User: The target is the protein ApaG: MATQITDGVKVSVETVYQPEYSNPENEHFMFAYRITIENLGDYSVQLLRRHWHIFDSNGTHREVEGEGVVGQQPIIEPGEQHEYVSGCNLKSDMGTMGGTYQMLREFDGSLFEVNIPKFDLIAPHRLN

The starting binder is a nanobody: QVQLQESGGGLVQPGGSLRLSCAASGFTVRNASMSWVRQAPGEGREWVSVIWASSDFKYYVDSVKGRFTIARDNVKNTLYLLMDSLKSDDTAVYYCAKAKDDVSPFDPEYWGQGTQVTVSS

Backbone model:
């Protein structure tokens, strides 16, 4: 599990390799990740956008940017959290993901970025 | 040109079953992350199920787990939603959607026109 706090917003990531949904012989390695976003601050924040950097150990880099997470732009009240699960394919058995969320402070309407901690995507046989 | 055409909706009694189909053209269904999204009158969109590109990794919203199944037929280039044990709360327009990429299956770039599912006694 990787964790990082930015301006009172705590982001935690757990990842799991999905062997039954992967096909190494065809260079398809599926990973699920669960993200927990906790508001440790004093005011409501709303997640507006996400921006991912994905590195595959075959040397390729992908960037993904879009509105919300899993089709939602959650408003997270002080002391509350939002959790979601999503997935990522790699063409190799090893890589990384990381990025940012763009957040809105309800109090004054300002925008700020929250870091998503960089985390590894590693198939278990690679860890021998 | 990417096109998505839904079919298989209709009127069904509670406890009944339906199979929705989404015929795709302009891309290969196996290589795309795809979803079924529903919208009931006066409500927002809800992602019902997602299937990731090049795999059988799947997501289901909690309210349909154990009742609905998403599947691909790569020969017919078609996405399915098999709906069992239907409830009145499942009444909605169901859309097939193709995601922009495989990391963001919840960010559709192409939508079908939708097919109405109505569950009533």

Where do they meet?

Expert: The structures and binding changes here all come from computational modelling, not measurement. Numbering is sequential along each chain, with no antibody scheme.

The nanobody covers several target strands and nearby loops. In its CDR2 loop, Trp52 lies against target Met30, Ser86 and Gly87, and Phe57 against Gln18, Tyr21, Met30 and Ala32. In CDR3, Asp102 and Asp107 form salt bridges with target Arg62 and Arg50 respectively, while Val103 and Phe106 make nonpolar contacts. Framework Trp47 rests on target Gly71.

User: Were the binder to carry D107T, how would it fare?

Expert: Likely worse than the starting sequence. Threonine removes the CDR3 negative charge that pairs with target Arg50. That is a plausible cause, though this candidate cannot be placed reliably on the target.

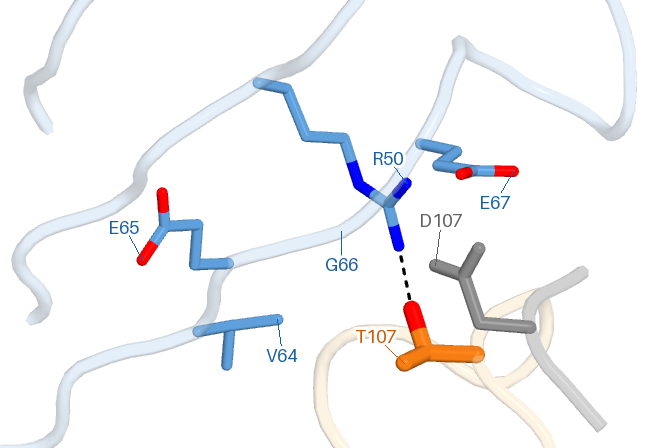
D107T beside target Arg50, Val64 and Glu65, with the old side chain gray, the new one orange and target residues blue. The close-ups each come from a single predicted structure, whose polar contacts are dashed; the discussion ignores those that don't recur across predictions.

User: Hypothetically, would W52N with D56F make binding worse or better?

Expert: Worse, by prediction. In CDR2, asparagine replaces the broad Trp52 ring, and phenylalanine replaces the small acid beside target Tyr21. The resulting pose is uncertain, and the two effects cannot be separated. The starting design remains the parent sequence.

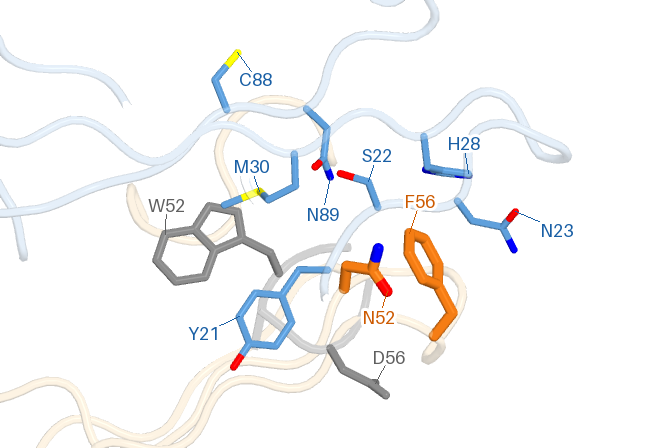
W52N and D56F near target Tyr21, His28 and Met30.

User: How does D102T with F106W change binding?

Expert: It boosts predicted binding greatly, and this candidate becomes the parent sequence. In CDR3, Trp106 keeps phenylalanine's contact with target Val70 and adds a hydrogen bond to Ser86, plausibly through its ring NH. Thr102 gives up the salt bridge and only grazes target Arg62 and Asn89, but binder Asp101 now pairs with that arginine. Binder Val103 loses contact with target Ile54 and Val64. Neither substitution can be credited alone.

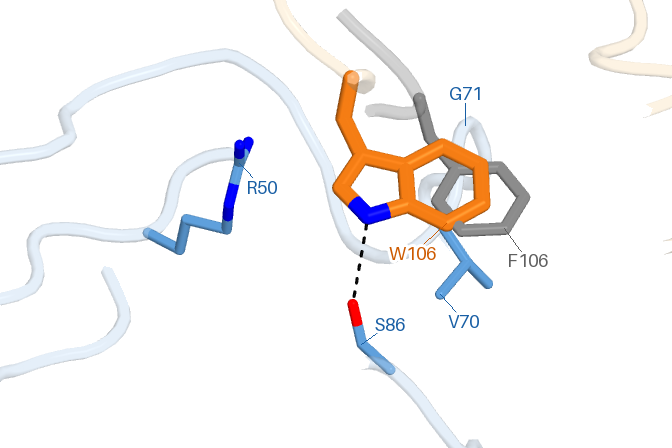
F106W with target Arg50, Val70, Gly71 and Ser86.

User: Would D56P with D107N hurt the binder's grip?

Expert: Yes, it is expected to weaken binding severely. Pro56 still touches target Tyr21. Asn107 hydrogen-bonds to target Arg50 and the Glu65 backbone, but cannot form a salt bridge, and binder Asp101 loses its own with target Arg62. New contacts from binder Ser55 to the target's Tyr21 backbone and from Val103 to Arg62 apparently do not compensate.

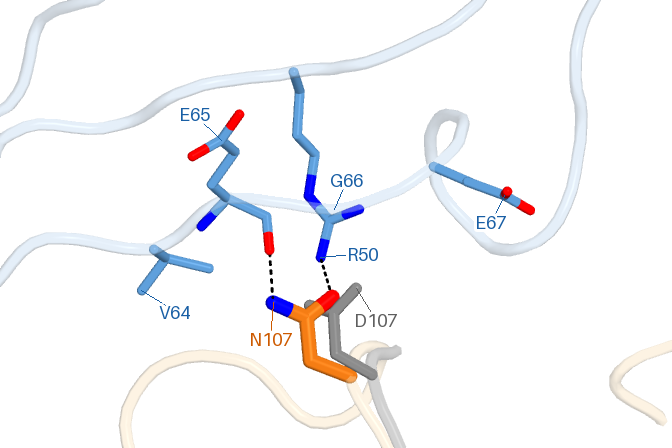
D107N with target Arg50, Val64 and Glu65.

User: What is the expected outcome of Y59V?

Expert: Binding is likely impaired relative to the parent sequence. Tyr59 in CDR2 brushes target Val70 and Val85, while the shorter valine only skims Val85. Binder Val103 regains target Val64, but the bridge from binder Asp101 to target Arg62 disappears, so the cost may be partly indirect.

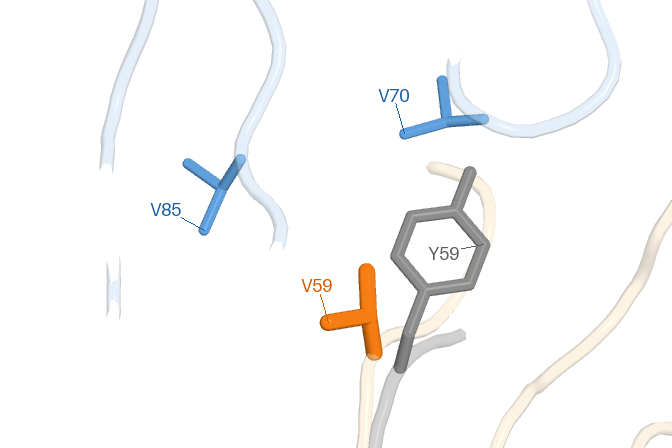
Y59V beside target Val70 and Val85.

User: How would a candidate carrying S104D fare?

Expert: Likely better than the parent sequence, which it replaces. Ser104 in CDR3 hydrogen-bonds to target Arg50. Aspartate makes that a salt bridge while staying against Val64, and a second negative charge by this arginine probably explains the gain. Binder Ala53 also gains a backbone hydrogen bond to target Asn89, and binder Asp101 and Val103 settle against target Val64 and Arg62 respectively.

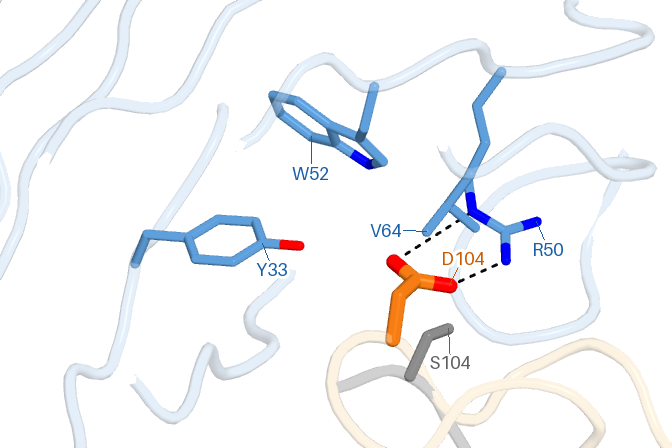
S104D among target Tyr33, Arg50, Trp52 and Val64.

User: Would D56F with V103W make binding worse or better?

Expert: Far worse, the model predicts. In the parent sequence, Asp56 touches target Tyr21 and Val103 touches target Arg62. Large aromatic rings may crowd these spots, but no dependable pose emerges to confirm that.

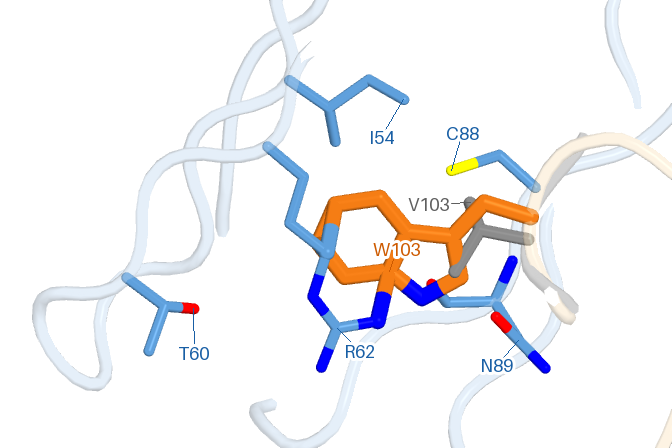
V103W near target Ile54, Arg62 and Cys88.

User: Briefly, what does D56E with W106Y do to binding?

Expert: It erodes predicted binding sharply. Glu56 stays against target Tyr21. Tyr106 keeps target Val70 and makes a backbone hydrogen bond to Arg50, but lacks the bond to Ser86. Binder Asp107 trades its Arg50 salt bridge for contact with target Val64. Binder Ala53 and Asp101 lose target Asn89 and Val64 respectively, although Val103 picks up target Ile54.

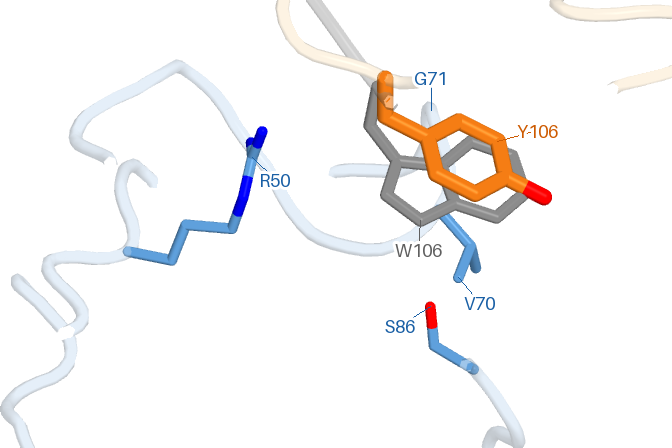
W106Y with target Arg50, Val70 and Ser86.

User: Would the W52S variant hurt the binder's hold?

Expert: Yes, modelled binding weakens greatly. Binder Trp52 covers target Met30, Ser86 and Gly87 and hydrogen-bonds to the Gly87 backbone. Serine makes no lasting contact, and the nanobody sits differently, suggesting that the large ring anchors its position.

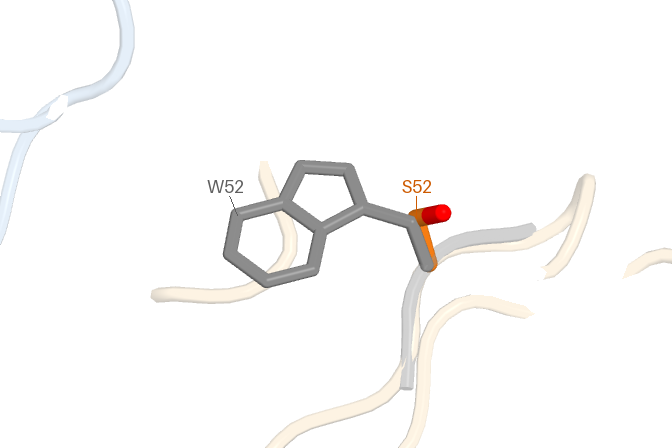
W52S, with the old binder laid onto the new pose.

User: What should I expect from W106Y alone?

Expert: Likely weaker binding than the parent sequence. Tyrosine again keeps target Val70 and bonds through its backbone to Arg50, but misses Ser86. The same contacts of binder Ala53, Asp101 and Asp107 vanish, while Ser55 gains target His28 and Val103 gains target Ile54. The decline is smaller than with D56E included, so that substitution probably adds its own cost.

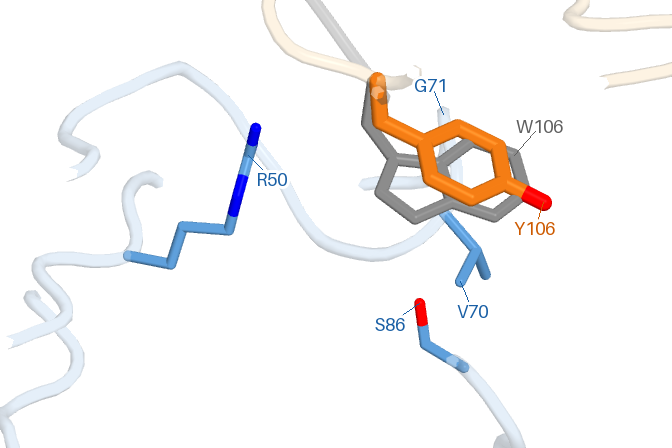
W106Y beside target Arg50, Val70, Gly71 and Ser86.

User: Were the binder to carry N31S, how would it compare?

Expert: Likely on par with the parent sequence, which is kept. Neither asparagine nor serine at this CDR1 position touches the target consistently, which fits the neutral result.

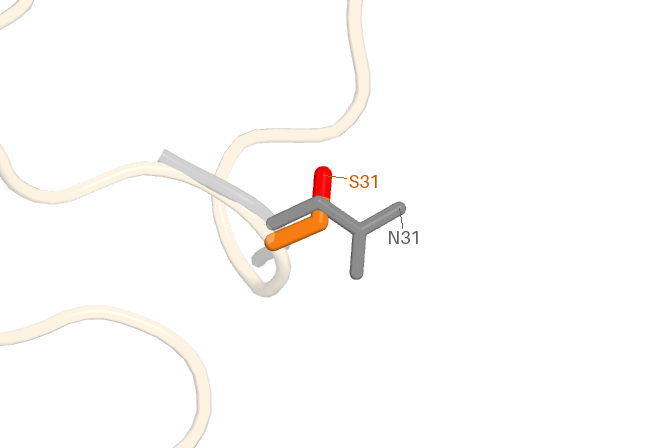
N31S, with no target residue close enough to show.

User: Hypothetically, is binding worse or better with S55Y?

Expert: Worse, in the prediction. Ser55 in CDR2 hydrogen-bonds to the backbone of target Tyr21. Tyrosine instead lies against Tyr21, Asn23 and His28 and hydrogen-bonds to Asn23 and Asn26, while binder Phe57 gains target Gly87. However, binder Ala53, Ser54 and Asp56 lose target Asn89, His28 and Tyr21 respectively. The larger residue seems to make its contacts at its neighbours' expense.

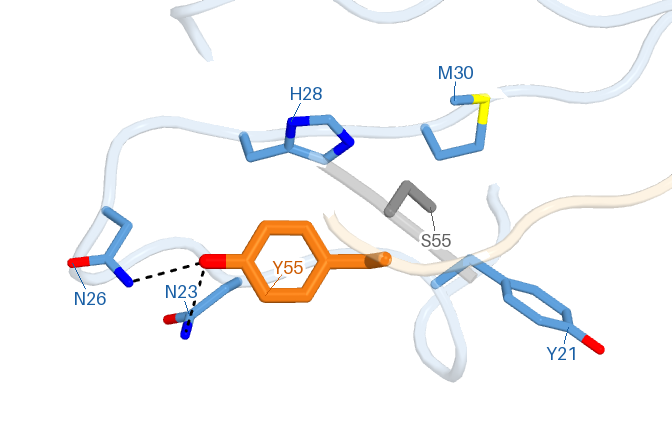
S55Y among target Tyr21, Asn23, Asn26 and His28.

User: How does T102R change binding?

Expert: It erodes computed binding. Thr102 only grazes target Arg62, whereas arginine brings a positive charge close to target Lys91. Repulsion is a likely cause, and binder Asp107 also loses its salt bridge with target Arg50.

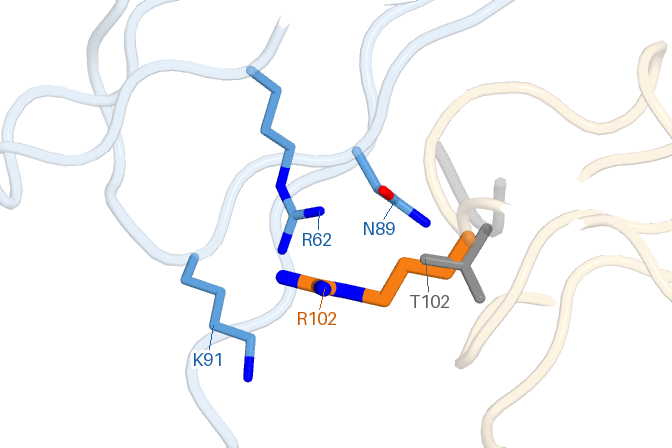
T102R near target Arg62, Asn89 and Lys91.

User: Would V103T loosen the binder's grip?

Expert: Yes, it is predicted to weaken binding greatly. Threonine resembles valine in shape and still rests on target Arg62, so the local contact does not explain the drop. The added hydroxyl may act indirectly, since binder Ala53 loses its bond to target Asn89 and Asp107 its bridge to target Arg50.

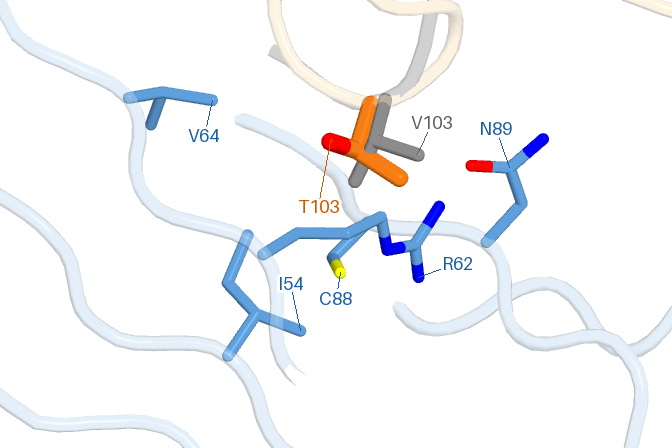
V103T with target Ile54, Arg62, Val64 and Asn89.

User: What is the expected outcome of S54N?

Expert: Binding is likely improved relative to the parent sequence, and the substitution is carried forward. Both serine and asparagine at this CDR2 position lie against target His28. The longer amide may fit it better, but the contacts show no clear reason.

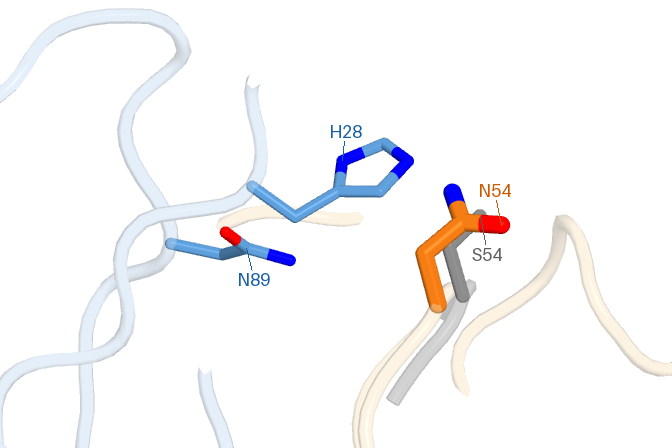
S54N beside target His28 and Asn89.

User: Which candidate is best overall?

Expert: The one combining S54N, D102T, S104D and F106W. Its interface is modelled with confidence, and it is predicted to bind far better than the start.

Its sequence is: QVQLQESGGGLVQPGGSLRLSCAASGFTVRNASMSWVRQAPGEGREWVSVIWANSDFKYYVDSVKGRFTIARDNVKNTLYLLMDSLKSDDTAVYYCAKAKDTVDPWDPEYWGQGTQVTVSS

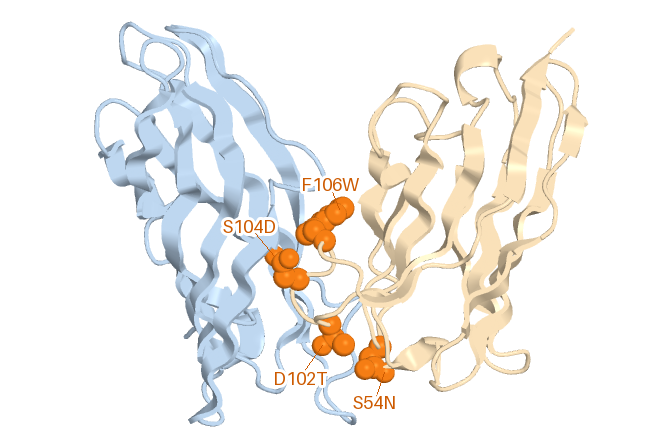
The final complex, with the target pale blue, the binder pale orange and the side chains that differ from the start as orange spheres.

User: What does this target want from a binder?

Expert: The predictions favor acidic CDR3 residues facing the target's arginines: Asp104 and Asp107 at Arg50, and Asp101 at Arg62. In the best candidate, Asp104 also hydrogen-bonds to the target's own Trp52.

They also favor tryptophan at binder position 52, over target Met30 and Gly87, and at 106, where it reaches both target Val70 and Ser86. Binder Phe57 and Tyr59 supply further aromatic contact, and valine is preferred to threonine at 103. Along target Tyr21 and His28, compact polar binder residues fare best: Asn54, Ser55 and Asp56.

They argue against removing the charge at binder position 107, placing a positive one at 102 near target Lys91, shrinking the rings at 52, 59 or 106, and adding bulk at 55. Large rings at 56 and 103 also look unfavorable, though they appear only in paired substitutions. New contacts are best judged alongside what they displace, especially the salt bridges to the two arginines.